# Side-chain choices in an antibody against a DUF6906 protein

The target is a DUF6906 domain-containing protein, or possibly one domain of it.

Target sequence: MLYHKRREKERRQIMRRGKKPTRKQKIRLGQAGLAPENWLVVKQKANGELIILNKYHDTIRVIPPLAG

Its site lies mainly on strands, where hydrophobic I51, I60 and V62 sit among charged K43, K45, E49 and R61. Loops contribute H57 and P64, and helical residues include E10 and R17.

Starting antibody Fv: VH: QVQLVQSGAEVKKPGASVKVSCKAFGYTLLNSLIHWVRQAPGQGLEWVGWILYELGYTRYAQKFQGRVTMTRDTSISTAYMELSRLRSDDTAVYYCARELLSVGKVEISWGQGTMVTVSS VL: DIQMTQSPSSVSASVGDRVTIACQASQYIDNKLNWYQQRPGKAPQLLIYAASNLASGVPSRFSGSGSGTDFTLTINSLQPEDFATYYCQQDLLSVRTFGGGTKLEIK

A model of the two together, with the target as the first chain:
């Protein structure tokens, strides 16, 4: 295995894919029926929607704001 | 109704590139994946990749990695697929399809397709 | 990548018949399986999502079943407009894959 290529790909994915959910975001993920540890937050939009990325499947979902 | 309109048919020589466009009418492409799917004459559907319209992130099928580039221009509600180093087995109808990400069910809308012919 | 195998590759049937089409995934995909219908000369259309849910506007004669690796599309009381090619597609992974298709022809 080419260590440099693998490590650079991993770094690129982490830097581009998003961040660990905050405590408040984890609650929202849990309320949507998702295991928060499996997801990264790519963006929290101005309207409160979350764009999230599955760490294992690379799938994208959009989570609505927490219901009032 | 969602309408996706694709650019017209293309005839290319081997080694050239093609760029196909997919323009949305009647709605926003925010919260959308734009997929590209191709179909060679008489053959089945083959997934090429997607672009996350809002942010520009992409994923490609392994066989196209290094030859395909998906982009978008949010100012004109348009997504693009460019395929380089064309060969005769790239001859196909190329479809764009919009997947809505913000609902609990799967919603997919398709463009009309763009015939790309690669011949020497 | 996940391979999707459809069977049969083609089937001949008459109006009013009941037809089943099978799809098998090369690995476990939960219920992340979609079915598409493609009429000749047209773009594909979503028929069923999450293995068993009808897409909007799809007649109730269509049904889907299965989970894990084995899935079935069933058409009850076949109609003239149902003569088309049917594709399964997994969407568990970001990298999507289609089955090879099943062509349904009029007998």
């Amino acid at each position: 295995m080419l260590y440099h290529k693998r490590r650079e790909k991993e770094r690129r994915q982490i830097m581009r894919r998003g961040k660990k959910p905050t405590r408040k975001q984890k609650i929202r993920l849990g309320q949507a029926g998702l295991a928060p540890e499996n997801w990264l937050v790519v963006k929290q939009k101005a309207n409160g929607e979350l764009i999230i990325l599955n760490k294992y499947h690379d799938t994208i979902r959009v989570i609505p704001p927490l219901a009032g | 109704q969602v309408q996706l309109v694709q650019s017209g048919a293309e005839v290319k020589k081997p080694g050239a590139s093609v760029k196909v466009s997919c323009k949305a009418f009647g709605y926003t492409l925010l919260n959308s994946l734009i997929h590209w799917v191709r179909q060679a004459p008489g053959q089945g559907l083959e997934w090429v990749g997607w672009i996350l319209y809002e942010l520009g992130y992409t994923r490609y099928a392994q066989k196209f990695q290094g030859r395909v580039t998906m982009t978008r221009d949010t100012s004109i509600s348009t997504a693009y697929m460019e395929l380089s180093r064309l060969r005769s087995d790239d001859t196909a109808v190329y479809y764009c399809a919009r997947e809505l990400l913000s609902v609990g069910k799967v919603e997919i809308s398709w463009g009309q397709g763009t015939m790309v012919t690669v011949s020497s | 990548d996940i391979q999707m195998t459809q069977s049969p590759s083609s089937v001949s049937a008459s109006v009013g018949d009941r037809v089943t089409i099978a799809c098998q995934a090369s690995q476990y995909i939960d219920n992340k399986l979609n079915w598409y219908q493609q009429r000749p000369g047209k773009a594909p259309q979503l028929l069923i999502y999450a293995a068993s849910n009808l897409a909007s506007g799809v007649p109730s004669r269509f049904s889907g079943s299965g989970s894990g690796t084995d899935f079935t599309l069933t058409i009850n009381s076949l109609q003239p407009e149902d003569f088309a090619t049917y594709y399964c597609q997994q969407d568990l992974l970001s990298v999507r894959t289609f089955g090879g298709g099943t062509k349904l022809e009029i007998k």

Binder residues are marked heavy or light, and numbering runs sequentially along each chain. Every structure and outcome here is a model's prediction, not a laboratory measurement. The baseline is the best design so far.

## Round 1: heavy L55->D and S102->R

Should we expect this pair to boost binding?

Prediction: No, expect about the same binding. The baseline stays.

In CDR-H2, heavy D55 trades leucine's packing on target I51 for a salt bridge to R17. In CDR-H3, where serine only grazes target V62, heavy R102 reaches target P64 and makes a backbone hydrogen bond to R61. Heavy L101 and V103 gain backbone bonds with target V62. Gains and losses may cancel.

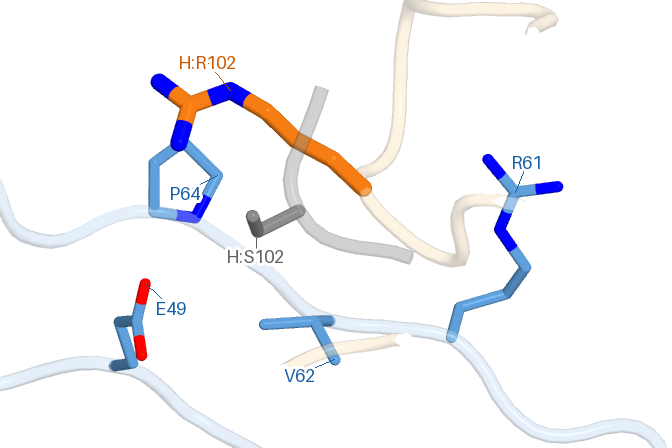
Heavy S102->R, with the old side chain gray, the new one orange, and target E49, R61, V62 and P64 blue. Only one of the repeated predictions is pictured each time, with dashes for its possible hydrogen bonds; a bond that most other predictions lack is treated as absent in the text.

## Round 2: heavy R59->W and L101->M

Is this variant a stronger binder than the baseline, or a weaker one?

Prediction: A far weaker one, so neither substitution stays.

Tryptophan removes a possible repulsion between heavy R59 and target R17, while flexible methionine replaces the leucine resting on target I60 and V62. The variant cannot be placed reliably, leaving the cause unresolved.

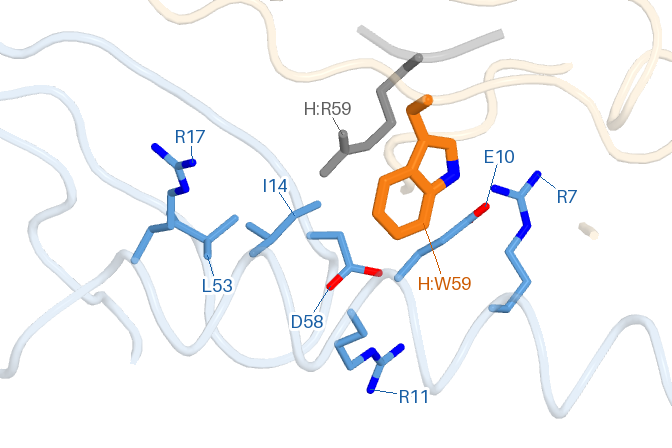
Heavy R59->W, shown with target E10, R17 and D58.

## Round 3: heavy E54->R and light L92->S

Would these substitutions make binding worse or better?

Prediction: Far worse. We keep the baseline.

Heavy E54 forms salt bridges with target K43 and K45, so arginine there could face repulsion. In CDR-L3, serine offers target H57 less packing surface than light L92 does. Either could matter, but the model settles on no dependable arrangement.

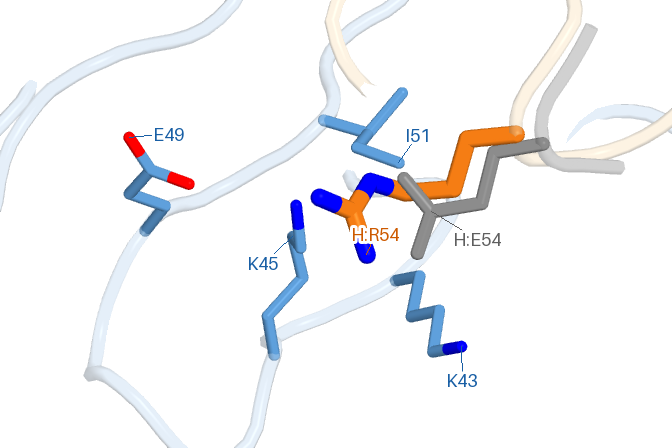
Heavy E54->R laid onto the baseline pose, with target K43, K45, E49 and I51.

## Round 4: heavy L101->G

Could glycine here strengthen binding?

Prediction: No, it likely reduces binding sharply. Leucine stays.

This lone substitution removes the side chain covering target I60 and V62. The new contacts are uncertain, but lost hydrophobic packing and a floppier loop are plausible costs.

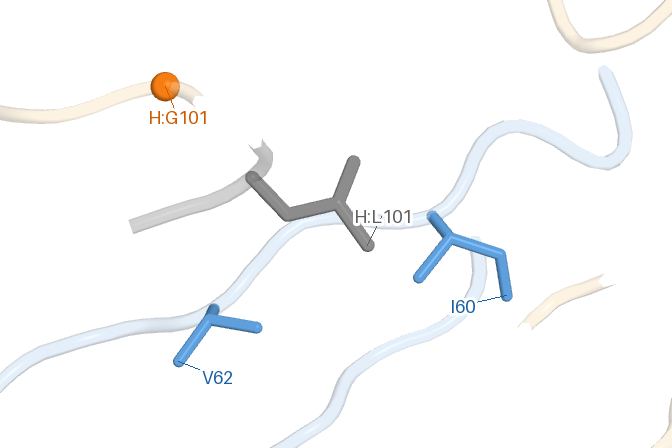
Heavy L101->G laid onto the baseline pose, with target I60 and V62.

## Round 5: heavy E54->D

How does this variant compare with the baseline in affinity?

Prediction: It outperforms the baseline and takes its place.

Aspartate keeps the negative charge on a side chain one carbon shorter. Heavy D54 retains the salt bridge to target K45, loses the one to K43, and now packs against I51. The closer fit may be worth more than the lost bridge.

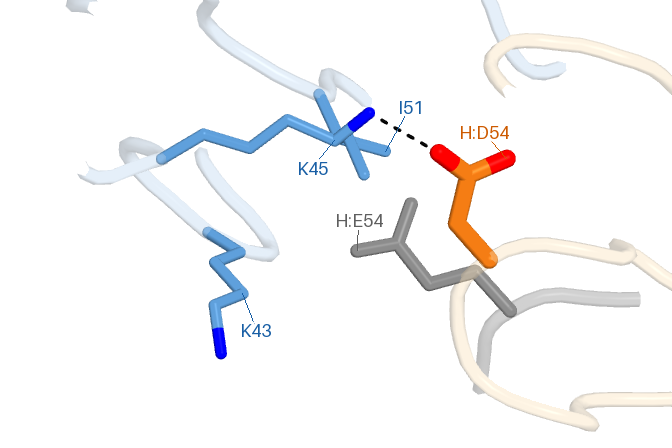
Heavy E54->D, with target K43, K45 and I51.

## Round 6: heavy L101->V and V103->Y

Should we expect a boost from this pair?

Prediction: No, expect a steep decline. Both are dropped.

Valine shortens the reach of heavy 101 toward target I60 and V62. Tyrosine adds bulk where heavy V103 just brushes target A32, L34 and R61 through I63. Without a trustworthy structure, a gap and crowding both remain guesses.

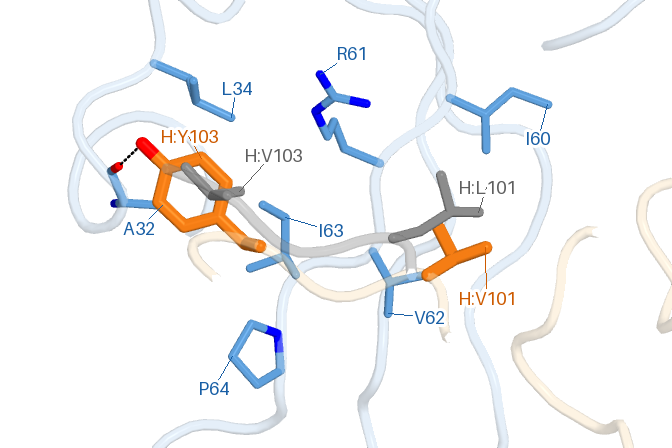
Heavy L101->V and V103->Y, with target A32, L34 and I60 through P64.

## Round 7: heavy L101->F

Does phenylalanine give a stronger binder or a weaker one?

Prediction: A much weaker one. The baseline holds.

Phenylalanine is hydrophobic too, yet no convincing binding mode emerges. The space beside target I60 and V62 seems to care about shape, accepting branched leucine more readily than a broad, flat ring.

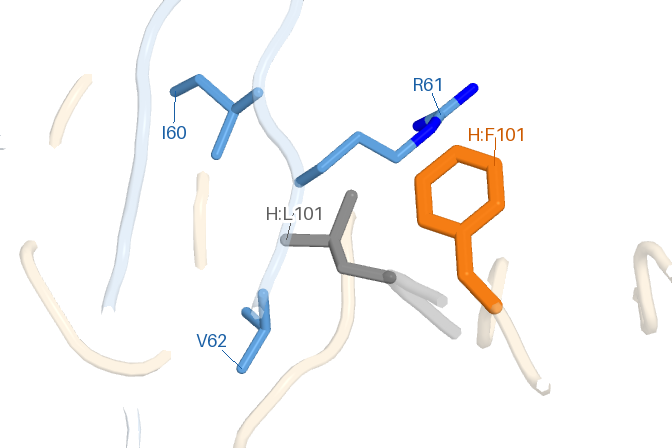
Heavy L101->F laid onto the baseline pose, with target I60, R61 and V62.

## Round 8: heavy W50->F and T58->Q

Would these CDR-H2 substitutions make binding worse or better?

Prediction: Worse, so neither carries forward.

The smaller ring of heavy F50 still meets target I60, but heavy Q58 loses threonine's backbone hydrogen bond to target R17. Heavy Y57 exchanges target V42 for I60, and heavy D54 leaves target I51. The loop may sit less snugly overall.

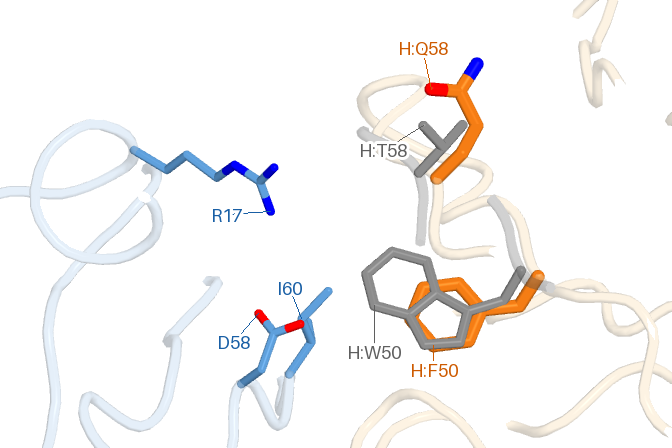
Heavy W50->F and T58->Q, with target R17, D58 and I60.

## Round 9: heavy E99->T and S102->W

Could this pair tighten binding?

Prediction: No, it likely weakens binding greatly. We discard both.

In the baseline, heavy E99 skims target R61, and heavy S102 makes a backbone hydrogen bond to it. Removing a negative charge near arginine could hurt, as could inserting a bulky indole. The variant's placement is too uncertain to say.

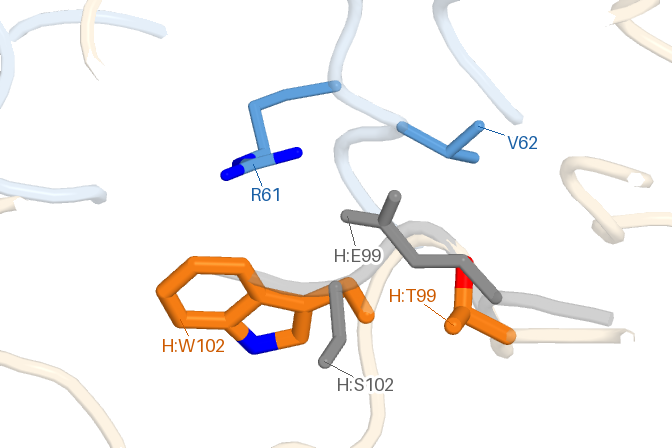
Heavy E99->T and S102->W laid onto the baseline pose, with target R61 and V62.

## Round 10: heavy L101->I and light S94->G

How does this variant's affinity compare with the baseline's?

Prediction: It comes out ahead and becomes the baseline.

Heavy I101 keeps leucine's packing on target I60 and V62, adds packing on R61, and makes backbone hydrogen bonds to R61 and V62. Heavy V103 also bonds backbone to backbone with target V62, as neighboring strands do.

Light G94 gives up serine's hydrogen bonds to target H57 and D58, while light K32 replaces light L93 in packing against that histidine. Closer strand pairing may outweigh the losses, though neither substitution earns the credit alone.

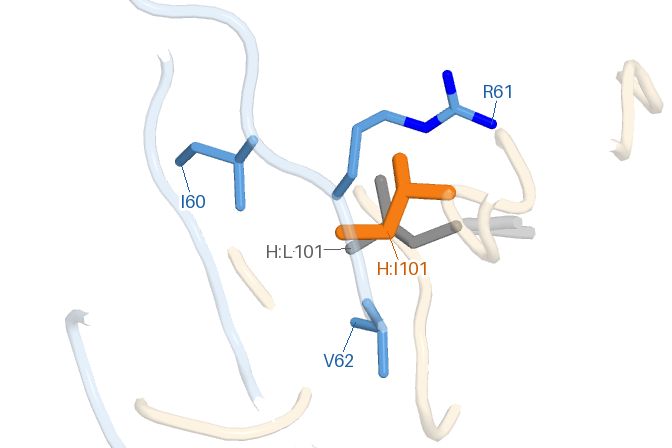
Heavy L101->I, with target I60, R61 and V62.

## Round 11: heavy L52->I and Y57->N

Should we expect these substitutions to improve binding?

Prediction: No, expect a decline. The baseline stays.

Heavy I52 touches target I60 just as leucine does. Heavy N57 hydrogen-bonds to target R17, where tyrosine packs against it. An exposed hydrogen bond may be a poor trade for a ring against arginine, though the altered branching at heavy 52 could also contribute.

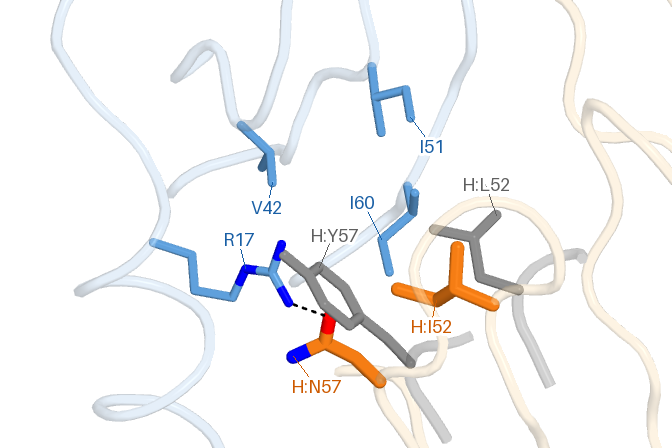
Heavy L52->I and Y57->N, with target R17, V42, I51 and I60.

## Round 12: heavy I101->L and S102->Y

Which describes this variant, a stronger binder or a weaker one?

Prediction: A stronger binder, and our new baseline.

Heavy L101 keeps all of isoleucine's contacts. Heavy Y102 preserves the backbone bond to target R61, packs against E49, V62 and P64, and hydrogen-bonds to E49. Heavy N31 also regains a hydrogen bond to target K45. Tyrosine's ring and hydroxyl suit this mixed surface and plausibly explain the gain, although that substitution is not tested alone.

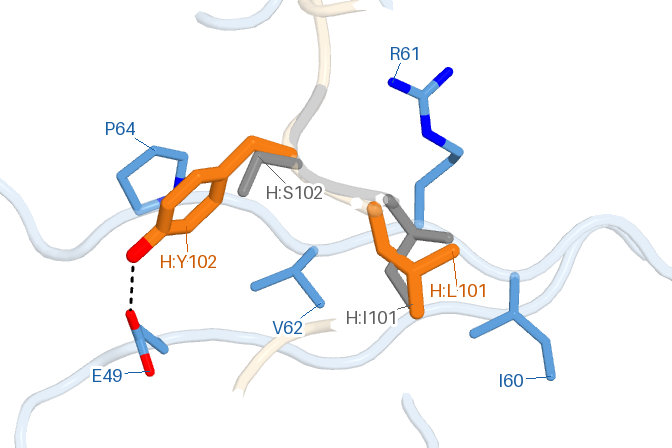
Heavy I101->L and S102->Y, with target E49, I60, R61, V62 and P64.

## Round 13: heavy V103->Q and light L93->K

Would this pair leave binding worse or better?

Prediction: Far worse. Neither is kept.

Both original residues make backbone-to-backbone bonds, heavy V103 with target V62 and light L93 with target H57. Longer polar side chains might unsettle those pairings, but no reliable complex is available to show it.

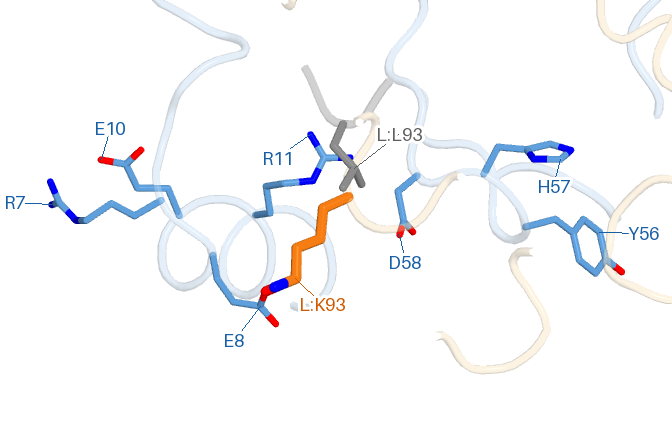
Light L93->K, with target E10, Y56, H57 and D58.

## Round 14: heavy N31->K and Y102->W

Could these substitutions boost binding?

Prediction: No, binding likely falls a long way. The baseline stands.

In CDR-H1, heavy N31 hydrogen-bonds to target K45 and E49 and touches V62; lysine replaces all that with a salt bridge to E49. Heavy W102 keeps tyrosine's packing but loses its hydrogen bond to target E49. The lost bonds and a positive charge near target K45 may contribute, though the contacts hardly explain so large a drop.

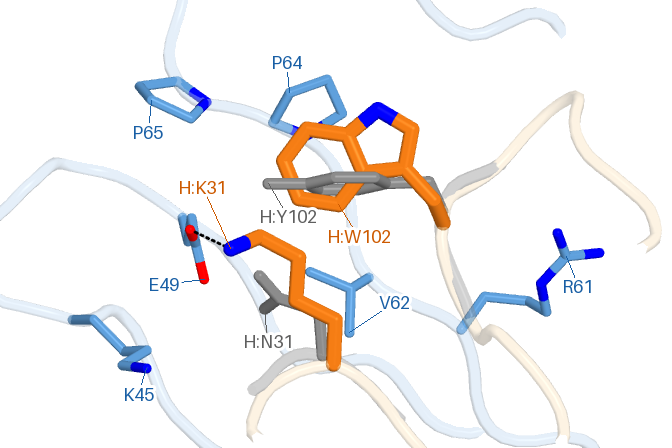
Heavy N31->K and Y102->W, with target K45, E49, V62 and P64.

## Round 15: heavy W50->I and V103->F

How does this variant compare with the baseline in affinity?

Prediction: It falls far short and is set aside.

Isoleucine removes the broad ring lying on target I60, while phenylalanine enlarges a residue fitted against target R61 and V62. The binding geometry becomes uncertain, so lost packing and crowding are only inferences.

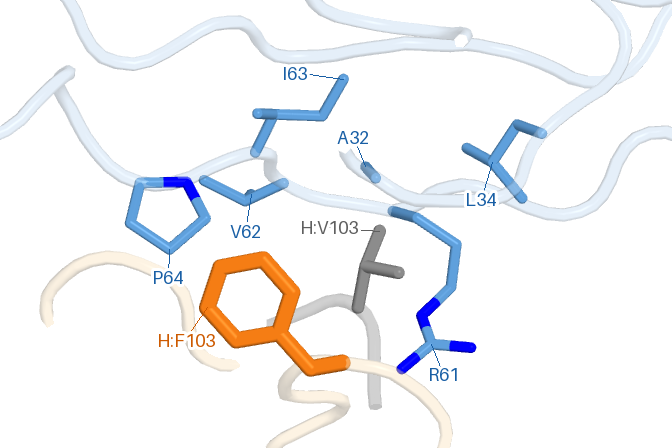
Heavy V103->F laid onto the baseline pose, with target A32, L34 and R61 through P64.

## What the target wants

The best design comes from round 12. It carries heavy E54->D, heavy S102->Y and light S94->G, and is predicted to bind far better than the start, with moderate confidence in its interface.

Final sequence: VH: QVQLVQSGAEVKKPGASVKVSCKAFGYTLLNSLIHWVRQAPGQGLEWVGWILYDLGYTRYAQKFQGRVTMTRDTSISTAYMELSRLRSDDTAVYYCARELLYVGKVEISWGQGTMVTVSS VL: DIQMTQSPSSVSASVGDRVTIACQASQYIDNKLNWYQQRPGKAPQLLIYAASNLASGVPSRFSGSGSGTDFTLTINSLQPEDFATYYCQQDLLGVRTFGGGTKLEIK

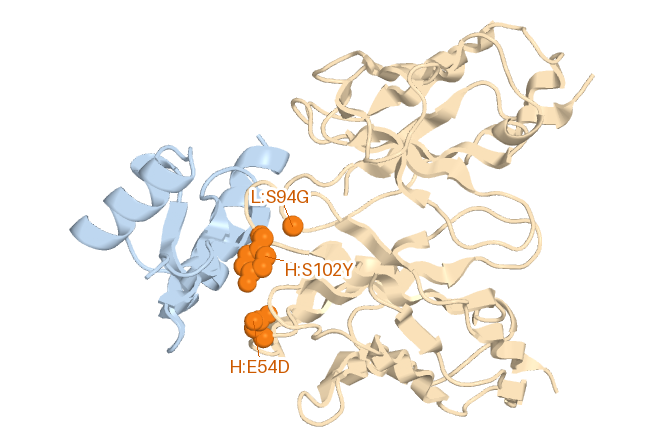
The final complex, with the target pale blue, the binder pale orange, and side chains that differ from the start as orange spheres.

The predictions favor a CDR-H3 whose backbone pairs with the target strand at R61 and V62. They favor leucine or isoleucine at heavy 101, tyrosine at heavy 102 and valine at heavy 103. Around that core, they prefer a short acid at heavy 54 facing target K45, asparagine at heavy 31 between target K45 and E49, heavy W50 and L52 over target I60, and heavy Y57 against target R17. Light K32, L92 and L93 hold target H57, with glycine accepted at light 94.

The clearest things to avoid are glycine and phenylalanine at heavy 101. Positive charge at heavy 31 or 54, tryptophan at heavy 102 and larger residues at heavy 103 also fare badly in the predictions, though that evidence comes only from paired substitutions.